Q: What is the starting design, and how does it sit on its target?

A: It is a nanobody against a DUF6894 family protein from an unclassified Mesorhizobium, possibly a single domain of that protein.

Target sequence: MRYFFDVRSDGSLAIDSIGLELVDLKAAAVEAASVLAEKADDMFSGVLQKELSVEIRDAFGTVAMTVTLILRNKSPLMPFRRL

Starting nanobody: QVQLQESGGGLVQAGGSLRLSCAASGGTFYNYLMGWFRQAPGKEREFVAASRPRPSMTYYADSVRGRFTISRDNAKNTVYLEMNSLKPEDTAVYYCAARRDWLVPSDNPDDYDFWGQGTQVTVSS

A model of the two together, with the target as the first chain:
Amino acid sequence: MRYFFDVRSDGSLAIDSIGLELVDLKAAAVEAASVLAEKADDMFSGVLQKELSVEIRDAFGTVAMTVTLILRNKSPLMPFRRL
Amino acid sequence: QVQLQESGGGLVQAGGSLRLSCAASGGTFYNYLMGWFRQAPGKEREFVAASRPRPSMTYYADSVRGRFTISRDNAKNTVYLEMNSLKPEDTAVYYCAARRDWLVPSDNPDDYDFWGQGTQVTVSS
């Protein structure tokens, strides 16, 4: 089955016009996670909170799943507390 | 400043096979989306295949899926297109291309930053 992997960050959407033939949506979710992991290194540098997502579209153009990666820096101006 | 050079084109009978190579110089292609496009006389340049470097993935146009295989050898700075079960409609000039923005594949020639000069593939019936 064909799935398309559109990457969203900061309101921008990079559209996958080619897609991949994968056995099921679980395989598509694994691919989306791999894309997010690769993207995250550059996008989270120097920010307090960041959100990246991959919108997985099926062959009918429907978004079948969105996989989201969120980086949360809890109080980057305050050190982590050790008890 | 990456320079691309294709090789391996030629004349082959229908049902035959060819392997194209694209050697990059003037820099490494590890961080590039590498693609193959083709252009038949009187037609627009069309997408054939792409290789995403990381995470590693390959992409194909529907017209070549199952017949063509793209691969890369980062140590040799070279990308390959293995073409099997060739048809007369595969006759074209084949171009190697590189795109800096590698993560999402593109079938649009305008998205690619560097191009080779092309190699002719002719498939006779």

Numbering runs sequentially along each chain, without an antibody scheme. All structures and binding effects here are computed, not measured.

The nanobody's CDR2 and CDR3 cover a target helix carrying Glu31, Val35 and Glu38, and reach the loop around target Ile18. Framework residues add contacts with Ile18 and target Arg2. This design is the first baseline.

Q: What does T58V do in round one?

A: It is computed to be strongly unfavorable. Thr58, in CDR2, only grazes target Leu20, yet swapping its hydroxyl for a methyl leaves no reliable placement for the nanobody. So faint a contact does not explain the loss.

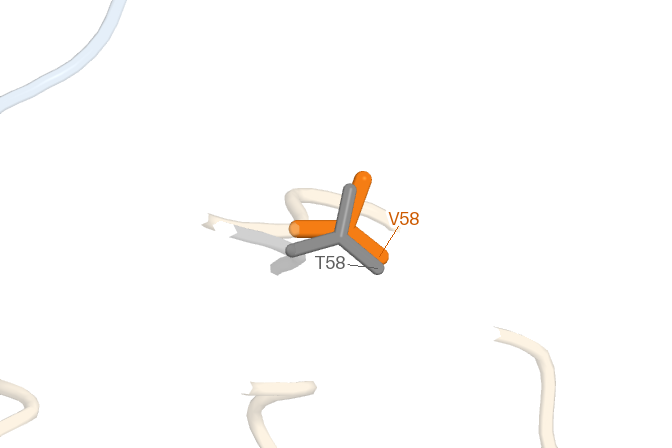
T58V, with no target residue near enough to draw; close-ups show old side chains in gray, new ones in orange and target residues in blue. Dashes in these pictures mark polar contacts in a single prediction; a bond that most other predictions lack is treated as absent in the text.

Q: How does Y59R+V104F+D107E fare?

A: It is far less likely to bind, by the model. In the baseline, CDR2's Tyr59 lies against target Ile18 and Leu20. In CDR3, Val104 meets target Val7, Ala14 and Asp16, while Asp107 hydrogen-bonds to target Ser17. The variant has no dependable pose, and no single mutation can be blamed.

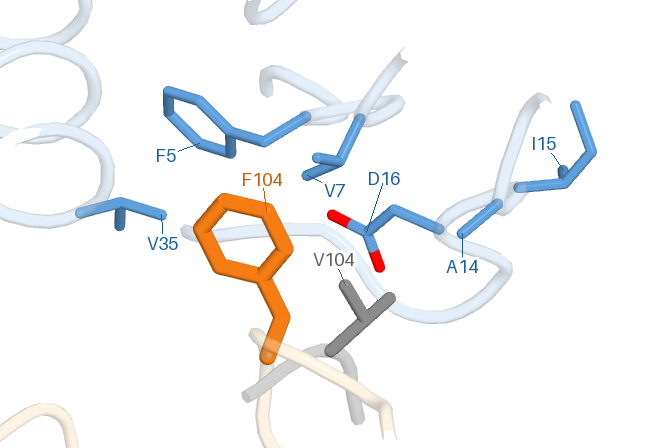
V104F among target Phe5, Val7, Ala14, Ile15, Asp16 and Val35.

Q: What about D107L?

A: Expect a much weaker binder, with no trustworthy pose. Leucine could plausibly rest on target Ile18 as Asp107 does, but its side chain cannot hydrogen-bond to target Ser17, which may be the cost.

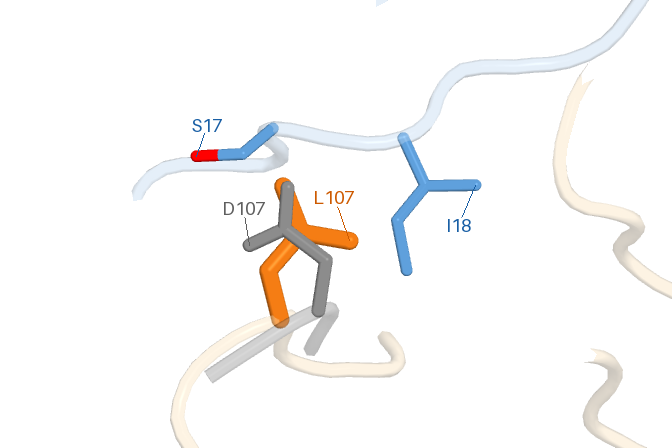
D107L beside target Ser17 and Ile18.

Q: Round four brings R54Y+Y59D+L103F. What happens?

A: The combination is computed to be very unfavorable, and its placement is uncertain. It removes the salt bridge from CDR2's Arg54 to target Glu38, puts a charge where Tyr59 covers hydrophobic residues, and enlarges CDR3's Leu103, which sits against target Val35, Glu38 and Lys39. Any of these could contribute.

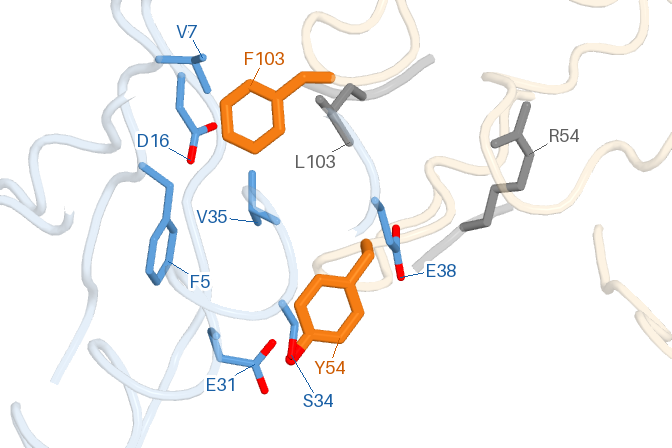
L103F and R54Y with target Phe5, Val7, Asp16, Glu31, Ser34, Val35 and Glu38.

Q: And S106V?

A: By the model, this variant is much less likely to bind. Ser106, in CDR3, just brushes target Ile18, and the valine version finds no settled position. The contacts give no reason, though a branched side chain might disturb the loop's shape.

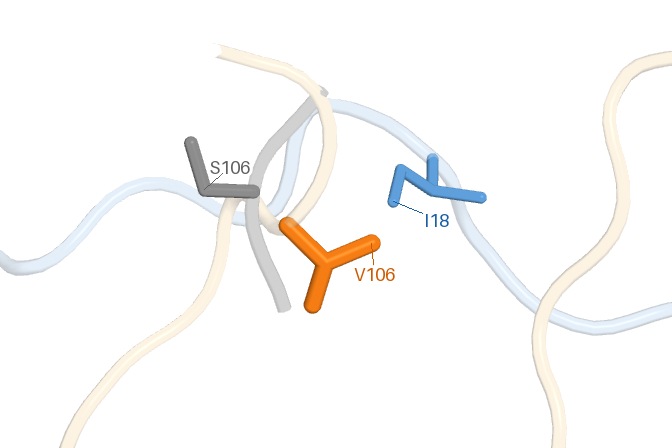
S106V near target Ile18, with the variant laid onto the baseline's pose.

Q: What comes of R54W+Y59D+D107G?

A: A far weaker binder is expected, again without a credible pose. The nanobody gives up Arg54's positive charge, Tyr59's ring and Asp107's polar side chain together, so their effects cannot be separated.

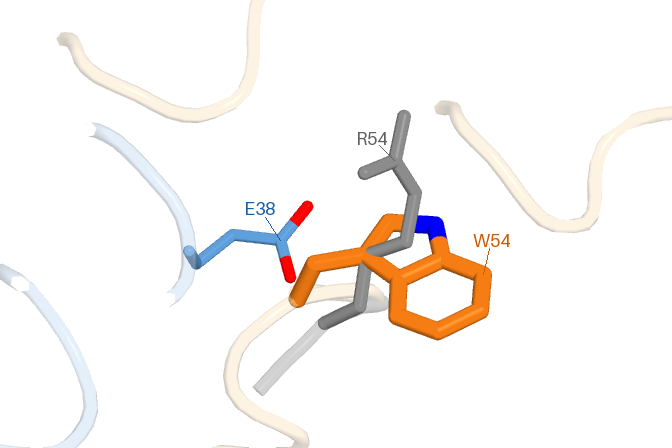
R54W near target Glu38, with the variant laid onto the baseline's pose.

Q: How does D107R compare?

A: It is computed to be unfavorable, though less severely than leucine. Arg107 keeps contact with target Ile18 and hydrogen-bonds to target Ser17 through backbone atoms, and the binder's Leu103 gains target Val7. However, the new positive charge lies near target Arg2, and repulsion may outweigh those contacts.

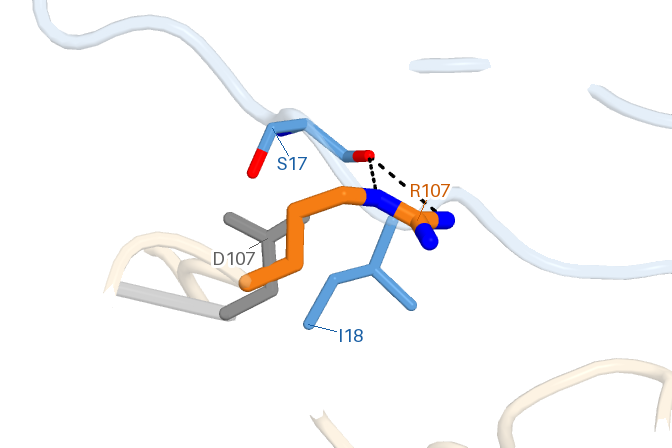
D107R beside target Ser17 and Ile18.

Q: What is the result of R54T+P105L+D107S?

A: Binding is much less likely, by the model, and no pose is convincing. Besides shortening Arg54 and Asp107, this replaces CDR3's Pro105, which rests against target Asp16 and Ile18. Lost charges or a looser loop could be responsible. The starting design remains the baseline.

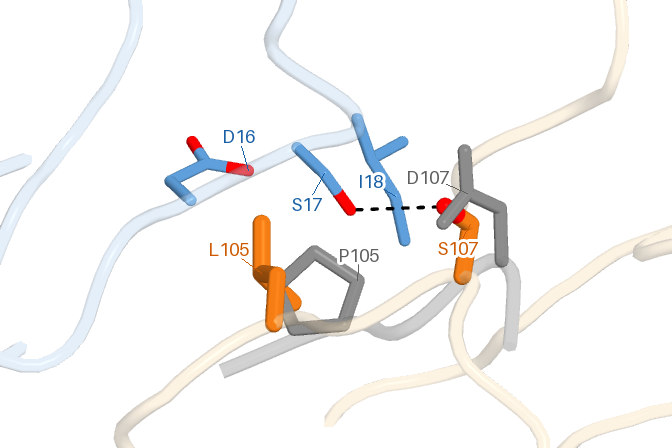
P105L and D107S with target Asp16, Ser17 and Ile18.

Q: What does F29I+V104Y+D110K do?

A: It is expected to be a stronger binder, and all three mutations enter the baseline. Where Val104 met target Val7, Ala14 and Asp16, Tyr104 nestles among target Phe5, Val7, Val35 and Val54 and hydrogen-bonds to target Glu31. Tyrosine suits such a site, offering a ring to the hydrophobic residues and a hydroxyl to the acid. The binder's Arg52 and Pro55 also gain target Val35, and its Trp102 gains target Lys39.

Positions 29 in CDR1 and 110 in CDR3 make no lasting target contact before or after. Tyr104 is therefore the likeliest contributor, but this round does not isolate it.

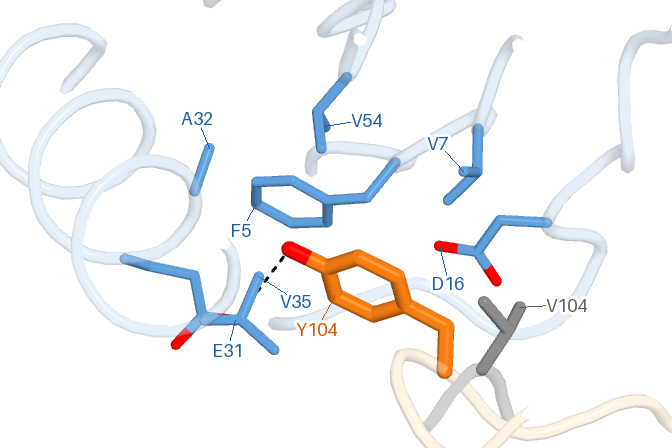
V104Y among target Phe5, Val7, Asp16, Glu31, Ala32, Val35 and Val54.

Q: From that baseline, what about Y104L?

A: The mutation is computed to be highly unfavorable, leaving no reliable pose. Leucine is hydrophobic but lacks the ring and the hydroxyl that reaches target Glu31. This suggests that hydrophobicity alone is not enough here, without showing which feature matters more.

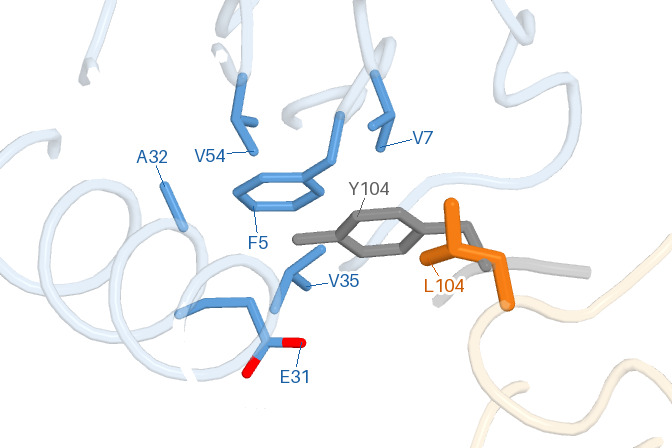
Y104L among target Phe5, Val7, Glu31, Ala32, Val35 and Val54.

Q: How does R54Y+P55G+Y59F turn out?

A: It is expected to be a much weaker binder, with its position unresolved. In this baseline, Arg54 leans on target Glu38 and forms its salt bridge with target Asp42, while Pro55 fits against target Ser34, Val35 and Glu38. Losing that charge and that rigid ring may loosen CDR2, but the removal of Tyr59's hydroxyl cannot be judged separately.

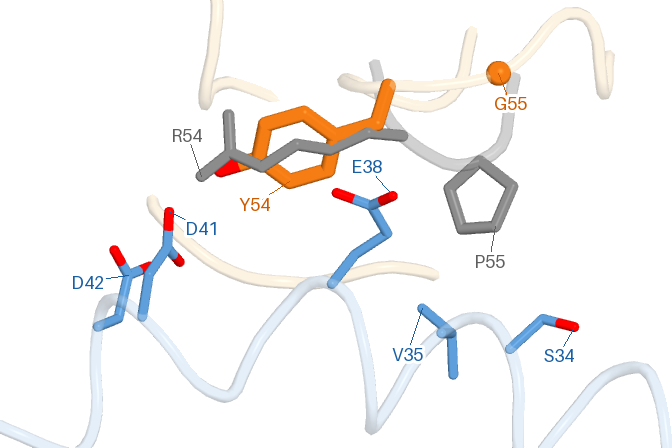
R54Y and P55G with target Ser34, Val35, Glu38, Asp41 and Asp42, the variant laid onto the baseline's pose.

Q: What does D107L do on this baseline?

A: Here too it is far less likely to bind, by the model. This time there is a pose to read: Leu107 touches target Ser17 and Ile18, but the hydrogen bond to Ser17 is gone. That supports the inference that this position needs polar contact.

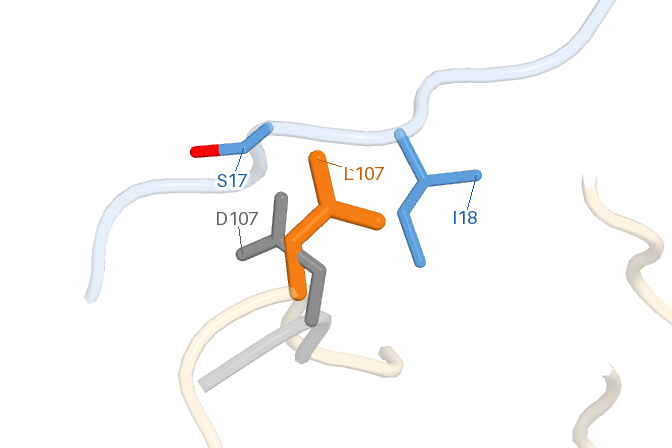
D107L with target Ser17 and Ile18.

Q: And R52K?

A: It is computed to be sharply unfavorable. Arg52, in CDR2, forms a salt bridge with target Glu31 and lies along target Val35. Lysine keeps the charge, yet yields no dependable pose. Arginine's longer reach and flat, hydrogen-bonding tip may be what this site requires.

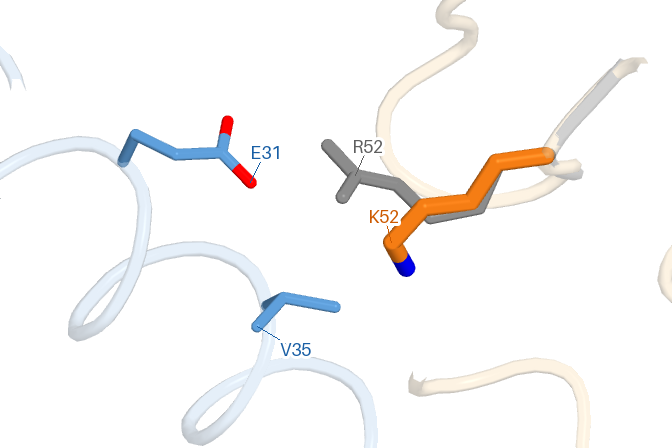
R52K near target Glu31 and Val35, with the variant laid onto the baseline's pose.

Q: What happens with Y59W?

A: The variant is more likely to bind, by the model, and becomes the baseline. Trp59 meets the same target residues as tyrosine, Ile18 and Leu20, and its broader ring may cover them more fully. The binder's Tyr104 also now rests against target Glu31, in addition to their hydrogen bond.

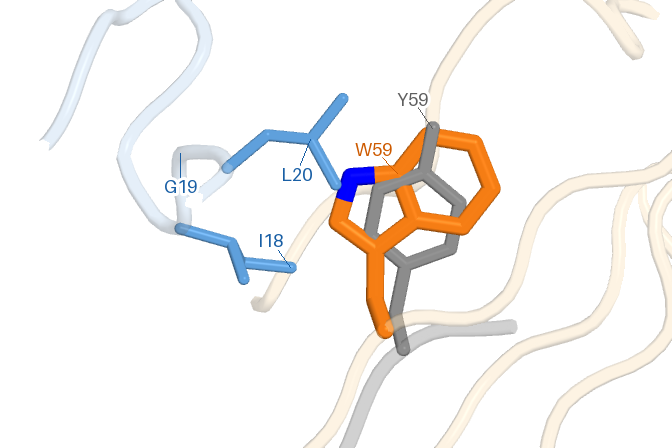
Y59W beside target Ile18, Gly19 and Leu20.

Q: How does P55I fare?

A: A far weaker binder is expected, and the model cannot place it with confidence. Pro55 sits against the target helix at Ser34, Val35 and Glu38. Isoleucine may crowd that spot, or CDR2 may depend on proline's backbone constraint.

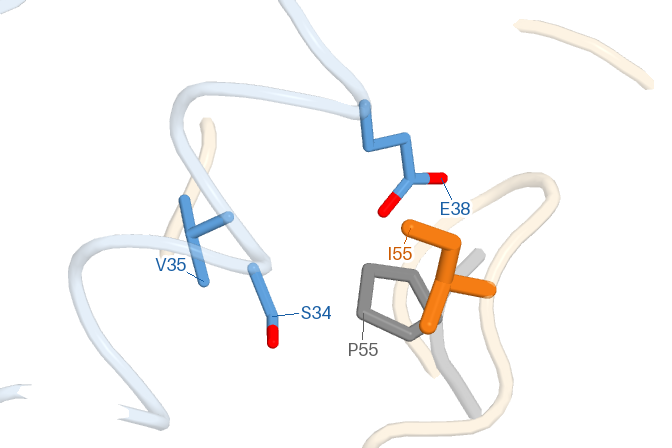
P55I beside target Ser34, Val35 and Glu38.

Q: What about R52F?

A: It is computed to be very unfavorable, with no secure pose. Phenylalanine might contact target Val35 but cannot form the salt bridge to target Glu31. Together with the lysine result, this suggests that both arginine's charge and its shape matter.

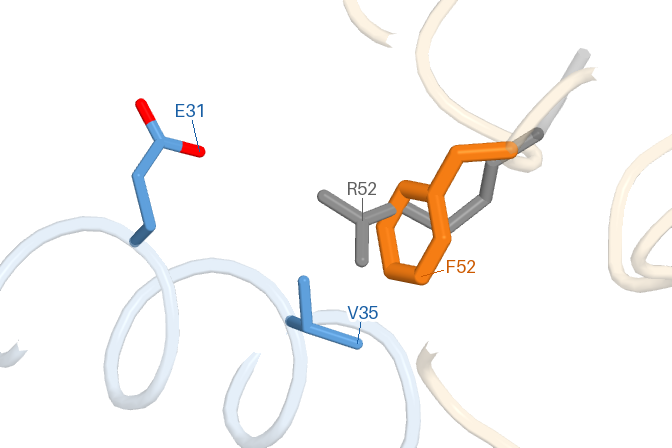
R52F beside target Glu31 and Val35.

Q: Which design comes out best overall?

A: The one carrying F29I+Y59W+V104Y+D110K. It is expected to be a much stronger binder than the start, and its interface is predicted with confidence.

Final nanobody: QVQLQESGGGLVQAGGSLRLSCAASGGTIYNYLMGWFRQAPGKEREFVAASRPRPSMTWYADSVRGRFTISRDNAKNTVYLEMNSLKPEDTAVYYCAARRDWLYPSDNPKDYDFWGQGTQVTVSS

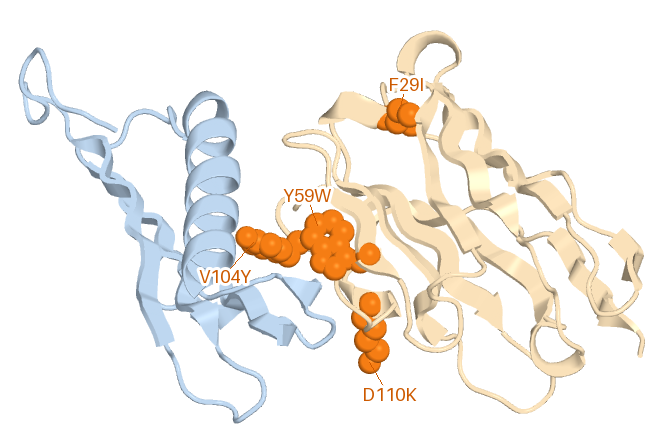
The whole final complex, with the target in pale blue, the nanobody in pale orange and the side chains that differ from the start as orange spheres.

Q: So what does this target want from a binder?

A: The predictions favor aromatic side chains at two hydrophobic sites: tyrosine at binder position 104, among target Phe5, Val7, Val35 and Val54 with a hydrogen bond to Glu31, and tryptophan at 59, over target Ile18 and Leu20. They also favor arginine at 52 for target Glu31, proline at 55 against the helix, and aspartate at 107 for target Ser17.

The binder's Arg54, paired with target Asp42, and its Leu103 and Pro105 also look worth keeping, though they are only ever changed alongside other mutations.

The predictions argue against lysine or phenylalanine at 52, isoleucine at 55, leucine at 104 or 107, and arginine at 107, near target Arg2. They also disfavor valine in place of the binder's Thr58 or Ser106, so a residue with little target contact is not necessarily free to change.